Engineer: What surface does the binder cover on this target, the anaphase-promoting complex subunit 2 C-terminal domain-containing protein from Protostomia?

The target sequence is MFASQVFWSYILGMLTNLGGLSLDRIHSMLRMFALGGVSEAGECTRQQLRHFLEGKLREGQLICEDDLYKLP

The starting minibinder is PSKKERIINKIIEIILKIFVPLYRIILKLQKNPGSKKAKKIIKIIKKIIKPLVKLGRKLLKKVGIDDDIALFLEFWESVANN

The two are predicted to dock like this:
């Protein structure tokens, strides 16, 4: 199961603080949050994350330039 | 890895585990942006994060740079400074 609202809060924080990040870097960050006790973050596969980010692109909440996901 | 390096890596892991519940508290408190009490607690949390980031970076140099851990520490530094 994918807890999209929790992931969005963490991903939003990442992009706000770090700028653009690749899919693999976002996924690595989520796994580190899971190590710190956010179990929902550890349940997200790379492919589930890709699908989630593609949805955010379609909704206009993200842009993707040179394989880096950024806030508009 | 040496026994010293394994101990240092364990300490780094503990530091990173401390950050996550502190961030969850920050996110919860930011839902009440007008609260003076919430702002004070966030400032205290940031004061805790700053020296832990410095320690984490110092320890990471001793055991070799891990790009993902370095990025995570950069994230926490930004959280503490903003």
């Amino acid at each position: 199961m994918f807890a999209s609202q929790v992931f969005w809060s963490y991903i939003l924080g990442m992009l706000t603080n770090l700028g653009g990040l690749s899919l693999d870097r976002i996924h690595s960050m989520l796994r580190m949050f899971a190590l710190g006790g956010v179990s929902e973050a550890g349940e997200c596969t790379r492919q589930q994350l890709r699908h989630f980010l593609e949805g955010k692109l379609r909704e206009g909440q993200l842009i993707c330039e040179d394989d880096l996901y950024k806030l508009p | 890895p040496s026994k010293k390096e394994r101990i240092i890596n364990k300490i780094i892991e503990i530091i990173l585990k401390i950050f996550v519940p502190l961030y969850r508290i920050i996110l919860k408190l930011q839902k009440n942006p007008g609260s003076k009490k919430a702002k004070k607690i966030i400032k205290i949390i940031k004061k805790i994060i700053k020296p832990l980031v410095k320690l984490g970076r110092k320890l990471l140099k001793k055991v070799g740079i891990d790009d993902d851990i370095a990025l995570f520490l950069e994230f926490w530094e930004s959280v503490a400074n903003n």

Analyst: It covers a mostly helical patch, where target Y10, M14, L18, M29, M32 and F33 offer nonpolar surface and N17, R25 and S28 offer polar groups. The binder meets it with helices 1 and 3. All structures here are computed, and the binding outcomes derive from them rather than from measurement. Each round mutates the best design so far, the parent, and its mutations carry forward only if the prediction improves.

Engineer: Round 1 is S2T+E13L+W76F. Binder W76 in helix 3 rests against target F33, while loop residue S2 and helix 1 residue E13 have no stable contact. What happens?

Analyst: The variant is predicted to bind better and becomes the parent. F76 keeps the F33 contact, and L13 reaches target L35. Binder R24 also gains a hydrogen bond to target Y10, and binder I69 meets target M32. Leucine plausibly extends the hydrophobic interface, though no mutation is isolated.

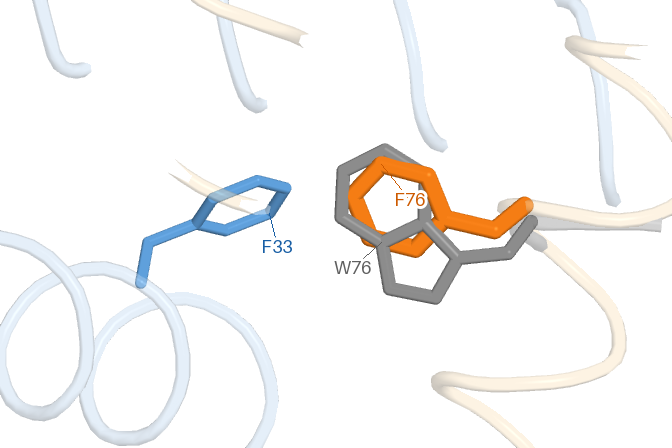
W76F beside target F33, with the old side chain gray, the new one orange and target residues blue. Here and below, any dashes link polar atoms that lie close in one sampled model; the text goes by what most predictions agree on, which may be fewer bonds.

Engineer: Round 2 is K4R+F19L+R24Q+I65E. Of these, only R24 in helix 1 engages the target, through that bond to Y10.

Analyst: Predicted binding improves, making this the new parent. Q24 preserves the bond, and the backbone of binder V79 gains one to target N17. Binder D68 stops packing against target S28, and I69 leaves target M32. The binder may settle differently, but the responsible mutation is unclear.

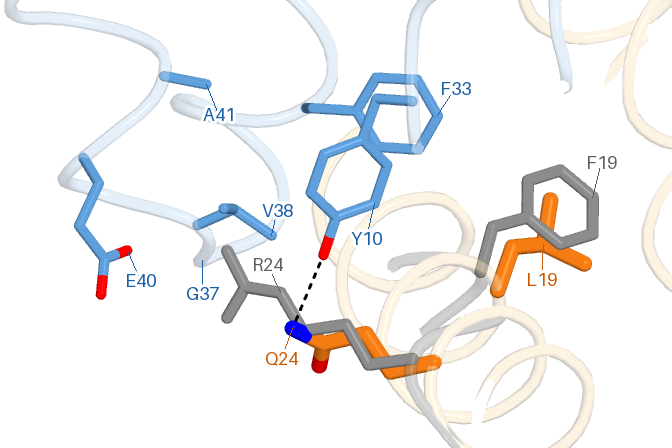
R24Q and F19L, with target Y10, F33 and V38.

Engineer: Round 3 is I7K+G56A+R57K, at helix 1 and helix 2 positions without lasting target contacts.

Analyst: Predicted binding is about the same, so the parent stays. The new residues also remain off the interface. Binder E74 loses its contact with target L18, which suggests that contact matters little.

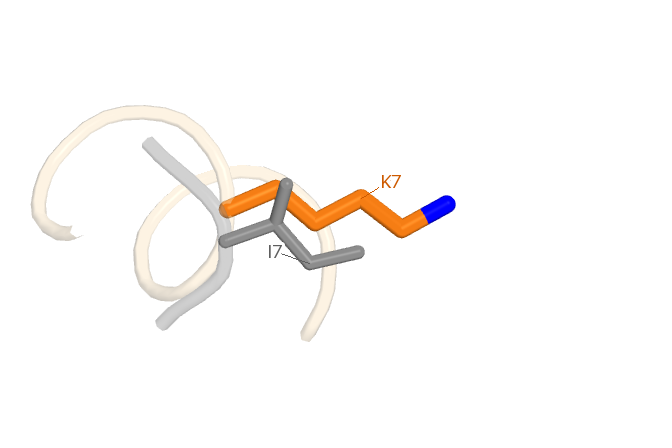
I7K, with no target residue near enough to draw.

Engineer: What about round 4, K17R+Q24F+S78R? Binder K17 lies against target G36, Q24 bonds to target Y10, and S78 in helix 3 bonds to both the backbone and side chain of target N17.

Analyst: It is predicted to bind far worse. R17 adds a bond to the backbone of target L35, F24 packs against target Y10 and V38, and R78 retains only the backbone bond of the pair to N17. Binder Y23 and L27 leave Y10, and V79 loses its bond. Disruption around target Y10 and N17 could explain the drop.

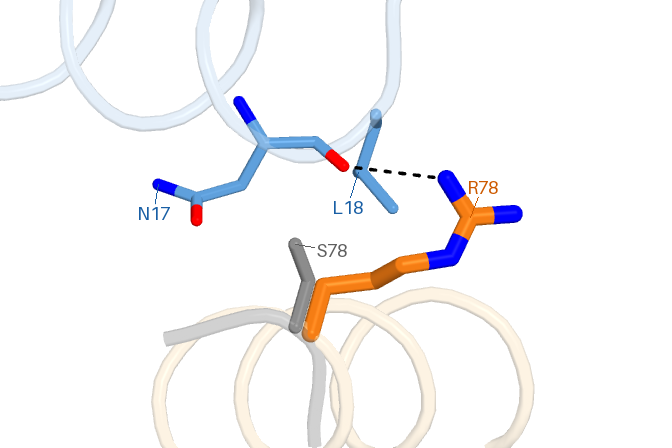
S78R beside target N17 and L18.

Engineer: Round 5 is V20L+F72Y+E74W+S78I. Binder V20 touches target F33 and G36, F72 covers target M29, M32 and F33, E74 meets target L18, and S78 bonds to target N17.

Analyst: Binding is predicted to be far worse. L20 spreads onto target G37 and V38, while Y72 and W74 keep their partners. I78 still touches N17 but lacks serine's hydroxyl, and the bonds from binder positions 78 and 79 disappear. That loss may contribute, as may binder L27 leaving target Y10.

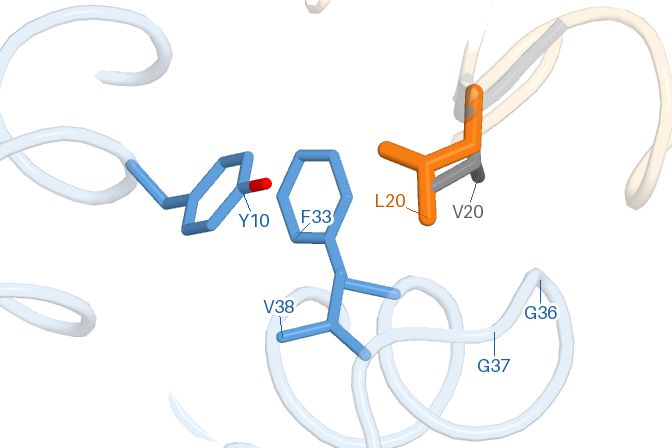
V20L among target Y10, F33, G36, G37 and V38.

Engineer: Round 6 is L16G+F72I+F75D. Binder L16 grazes target G36, F72 covers target M29, M32 and F33, and F75 nestles among target G13, M14, N17, L18, M29 and F33.

Analyst: This is predicted to bind far worse, with no reliable placement from which to read contacts. Burying aspartate's charge in a largely nonpolar site is probably costly, although glycine could also destabilize helix 1.

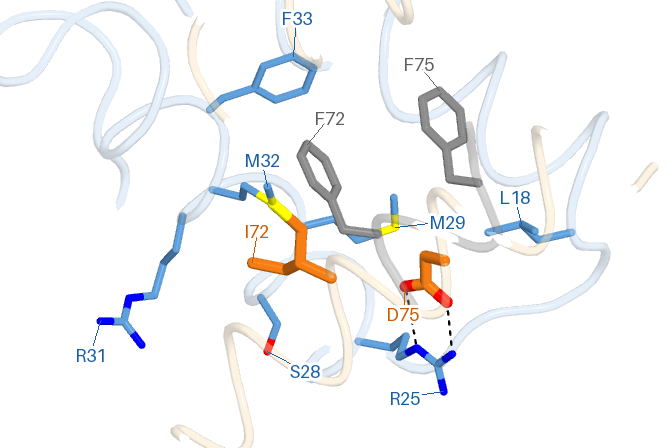
F75D and F72I, with target L18, M29, M32 and F33.

Engineer: Round 7 is Y23A+L71I+F76L. Binder Y23 spans target Y10 and F33, L71 contacts target L18, R25 and M29, and F76 brushes F33.

Analyst: The prediction is for far worse binding. A23 and L76 make no lasting contact, I71 keeps only R25, and binder L27 and V79 lose their partners. Smaller side chains and isoleucine's different branching likely leave the hydrophobic patch poorly covered.

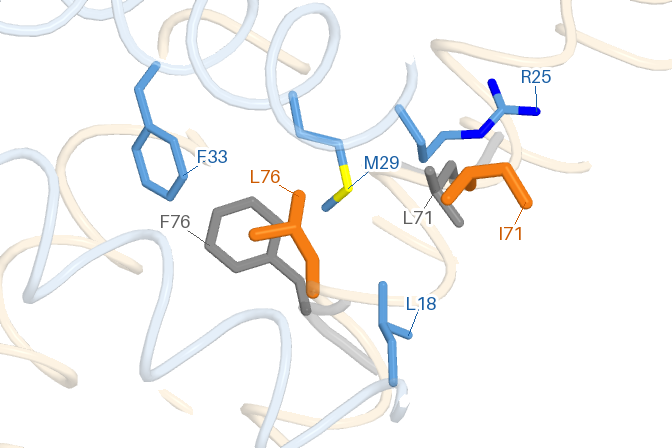
L71I and F76L, with target L18, R25, M29 and F33.

Engineer: How does round 8, K17R+D68Y+F72Y, fare? Binder K17 touches target G36, D68 bonds to target S28 and touches M32, and F72 sits on target M29, M32 and F33.

Analyst: It is predicted to bind about as well as the parent. R17 moves to target L35, and Y68 lies against target R25 and S28. Y72 leaves F33 but hydrogen bonds to S28, perhaps compensating for the bond D68 supplied. Binder Y23 loses target Y10 without an evident net cost.

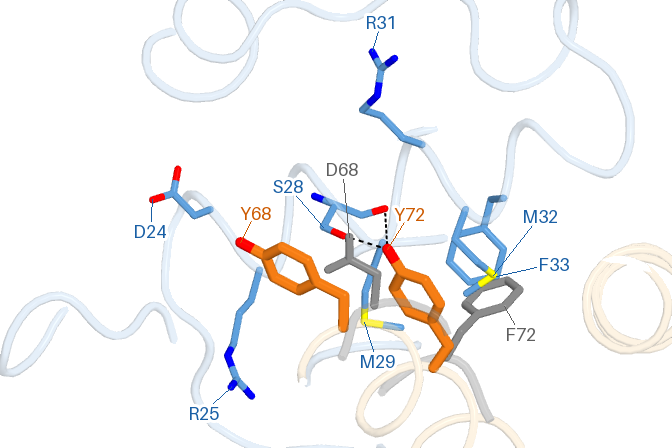
F72Y and D68Y, with target R25, S28, M29 and M32.

Engineer: Round 9 is L16F+L71A+E74M+F75R. Binder L16 skims target G36, while L71, E74 and F75 all meet target L18, with F75 also reaching M14, M29 and F33.

Analyst: Far worse binding is predicted, and no dependable complex emerges. Trimming L71 while putting a charge at 75 plausibly undermines helix 3's hydrophobic face.

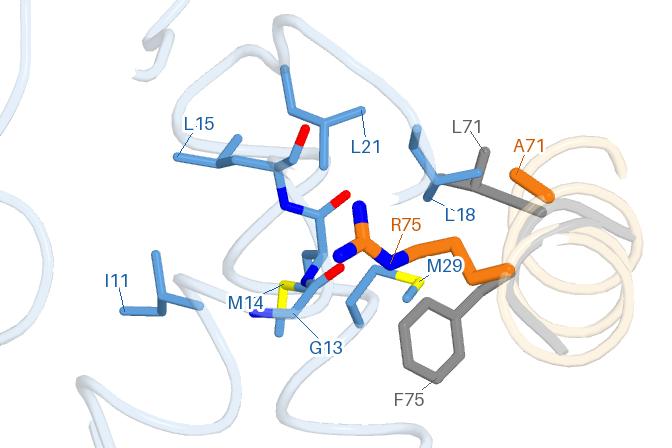
F75R and L71A laid onto the parent's pose, with target M14, L18, L21 and M29.

Engineer: Round 10 is D67Q+D68F+F75Y+V79H, all in helix 3. D67 grazes target R25, D68 bonds to target S28, F75 fills its nonpolar site, and V79's backbone bonds to target N17.

Analyst: The variant is predicted to bind far worse, and its position is uncertain. Tyrosine's hydroxyl may be unwelcome at 75, but the accompanying mutations could also be responsible.

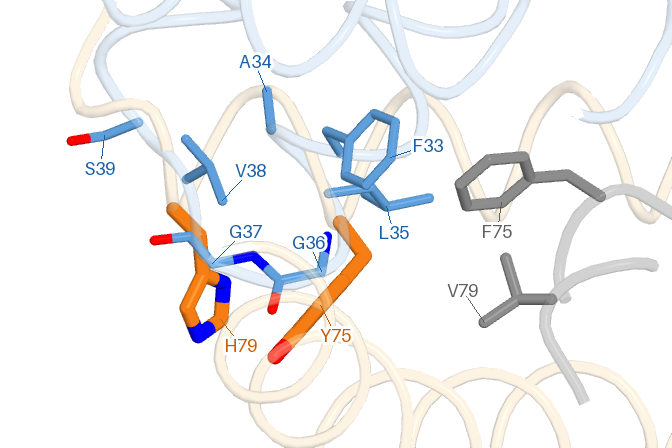
F75Y and V79H laid onto the parent's pose, with target F33 through S39.

Engineer: Round 11 is Q24N+L27F+F76W. Binder Q24 bonds to target Y10, L27 leans on that ring, and F76 lightly touches target F33.

Analyst: Predicted binding is far worse. N24 keeps the bond and W76 still grazes F33, but F27 shifts to target S9. Binder Y23 leaves F33 and bonds to S9's backbone. The larger residue at 27 or the shorter one at 24 may disturb how helix 1 sits.

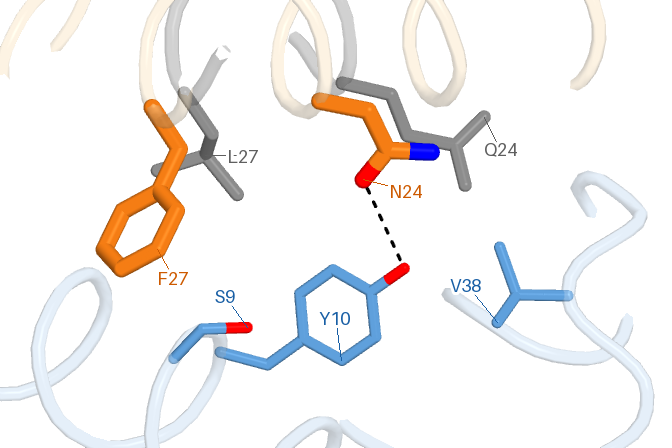
Q24N and L27F, with target S9, Y10 and V38.

Engineer: And round 12, Y23L+D68E+F72Y? Binder Y23 touches target Y10 and F33, D68 meets target S28 and M32, and F72 covers target M29, M32 and F33.

Analyst: It is predicted to bind far worse. Yet L23 and Y72 keep their partners, and E68, though off M32, retains the S28 bond and adds a salt bridge to target R31. The contacts do not explain so large a drop.

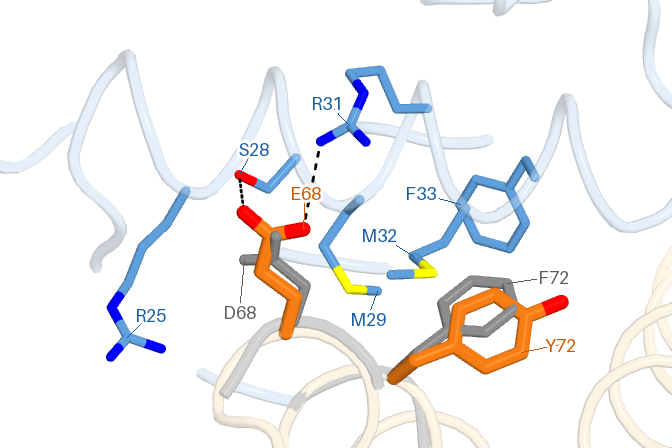
F72Y and D68E, with target S28, M29, R31, M32 and F33.

Engineer: Round 13 is P21K+L29N+N32M. Binder P21 in helix 1 just reaches target G36, and the others have no regular partner.

Analyst: Predicted binding is essentially unchanged. K21 grazes target G36 and G37, and the other new residues stay clear. Binder Q24 trades its bond to target Y10 for packing against target V38, so that bond appears replaceable.

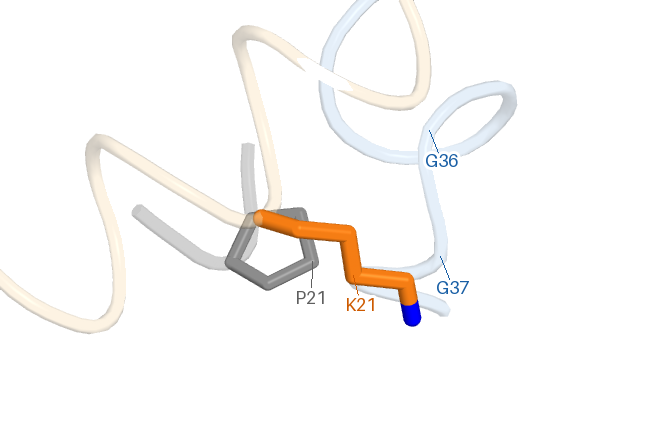
P21K near target G36 and G37.

Engineer: Round 14 is K17S+D68Q+F72M+F75Y. Binder K17 meets target G36, D68 bonds to target S28, and both phenylalanines press on target M29 and F33.

Analyst: Binding is predicted to be far worse, with no trustworthy arrangement of the chains. This adds to the suspicion of a hydroxyl at 75, although positions 68 and 72 change too.

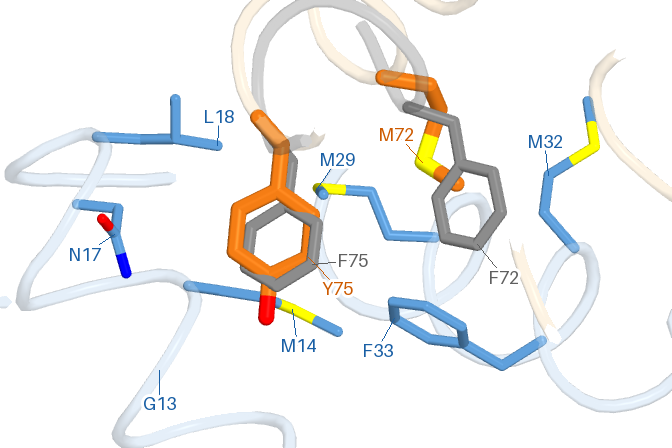
F75Y and F72M, with target M14, L18, M29, M32 and F33.

Engineer: Round 15 is R6K+V20Q+Q24K+A70K. Binder V20 rests on target F33 and G36, and Q24 bonds to target Y10. R6 and A70 lack steady contacts.

Analyst: This one is predicted to bind worse. Q20 bonds to the backbones of F33 and G36, but K24 only brushes target Y10 and V38, and binder K17 and V79 lose their contacts. The new bonds may not repay those losses and the cost of taking glutamine out of water.

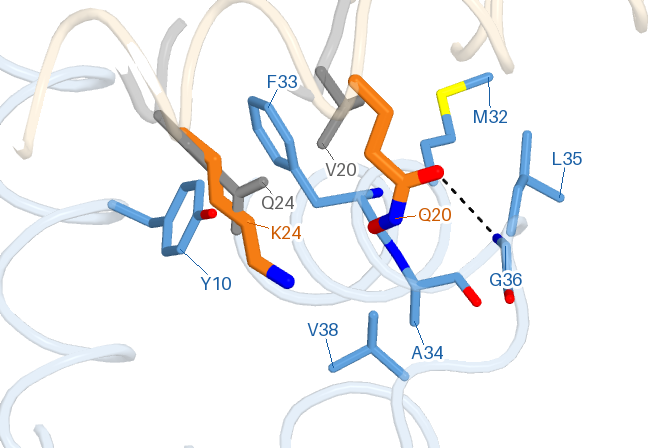
V20Q and Q24K, with target Y10, F33, G36 and V38.

Engineer: Round 16 is N32K+S35N+K37I, in a binder loop and helix 2, where none holds on to the target.

Analyst: The prediction puts binding level with the parent. No contacts change, as expected for positions outside the interface.

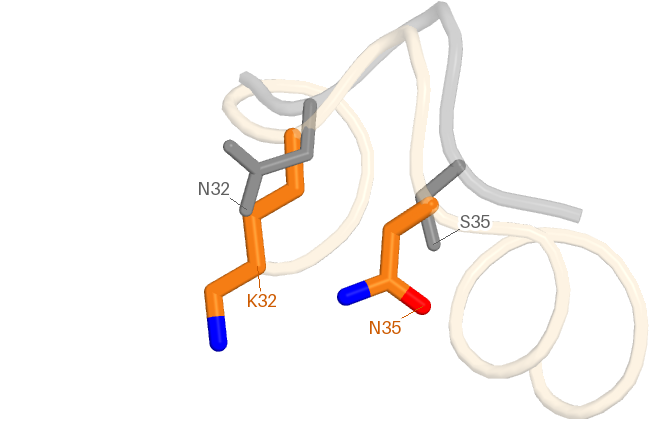
N32K and S35N, with no target residue close enough to show.

Engineer: What of round 17, E74K+F75M+F76M? Binder E74 touches target L18, F75 sits among target M14, L18, M29 and their neighbors, and F76 grazes target F33.

Analyst: It is predicted to bind about the same. K74 and M76 preserve those contacts, and M75 keeps all of phenylalanine's partners except target N17. Flexible, nonpolar methionine seems able to fill the site, so an aromatic ring appears unnecessary.

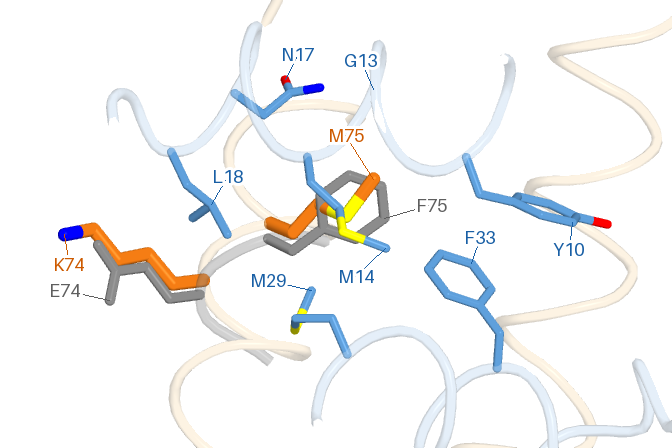
F75M and E74K, with target M14, N17, L18, M29 and F33.

Engineer: Round 18 is Q24S+F72G+F75I. Binder Q24 bonds to target Y10, while F72 and F75 together cover target M14, L18, M29, M32 and F33.

Analyst: Far worse binding is predicted, and the binder cannot be placed with confidence. Glycine removes a large side chain and tends to loosen helices, while branched isoleucine may fit position 75 less well than methionine.

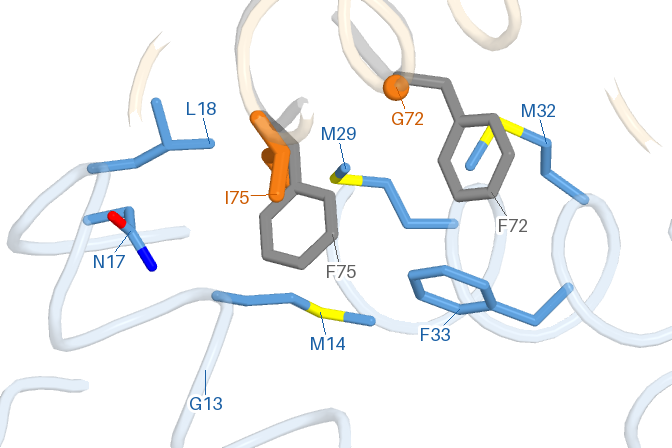
F75I and F72G, with target M14, L18, M29, M32 and F33.

Engineer: Round 19 is L13Q+K17L+L71M+N82F. Binder L13 touches target L35, K17 meets target G36, L71 contacts target L18, R25 and M29, and terminal N82 grazes target N17.

Analyst: The variant is predicted to bind worse. Binder L17 and M71 keep their partners, but Q13 and F82 have no stable contact. Losing the hydrophobic contact with L35 is a plausible cause, consistent with round 1.

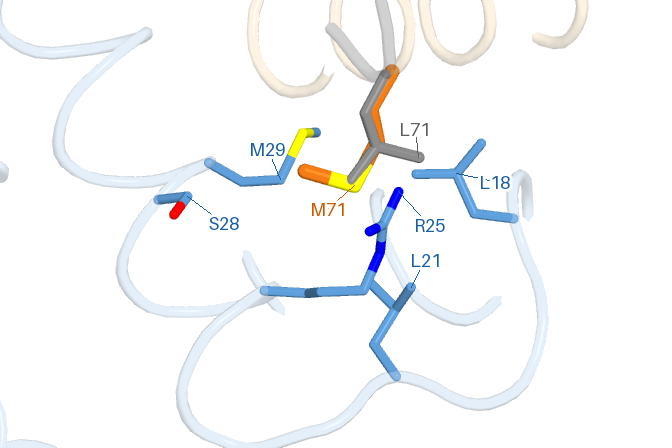
L71M among target L18, L21, R25, S28 and M29.

Engineer: Which design is best overall?

Analyst: The round 2 design, carrying S2T+K4R+E13L+F19L+R24Q+I65E+W76F. It is predicted to bind far better than the start, with a confidently modelled interface. Its sequence is PTKRERIINKIILIILKILVPLYQIILKLQKNPGSKKAKKIIKIIKKIIKPLVKLGRKLLKKVGEDDDIALFLEFFESVANN

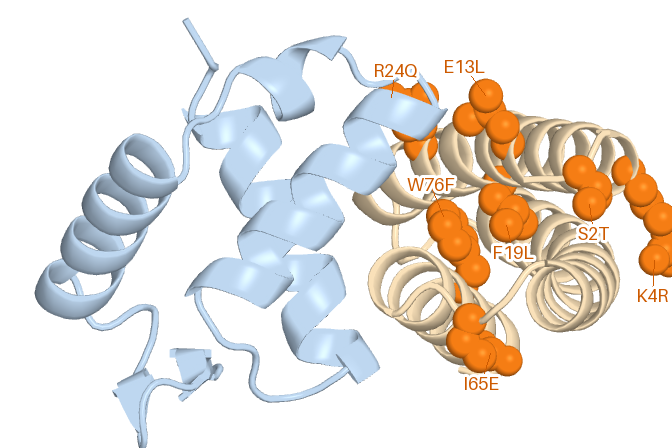
The final complex, with the target pale blue, the binder pale orange and side chains that differ from the start as orange spheres.

Engineer: What does this target want from a binder?

Analyst: The predictions favor a well-fitted hydrophobic center with hydrogen bonds at its edge, though grouped mutations make each preference an inference. On binder helix 3, L71, F72 and F75 cover the target's methionine-rich patch. Methionine can serve at 75, while tyrosine at 72 is tolerated in only one combination. Small, polar S78 and the backbone of V79 hold target N17.

On binder helix 1, they favor leucine at 13 against target L35, compact valine at 20 against target F33 and G36, and Y23 and L27 around target Y10, with glutamine suitable at 24.

They argue against charge, tyrosine or isoleucine at binder position 75, smaller side chains at 23, 71 or 72, and bulkier ones at 27 or 78. Extra hydrogen bonds or salt bridges do not rescue predicted binding in variants that lose their hold around target Y10 and N17.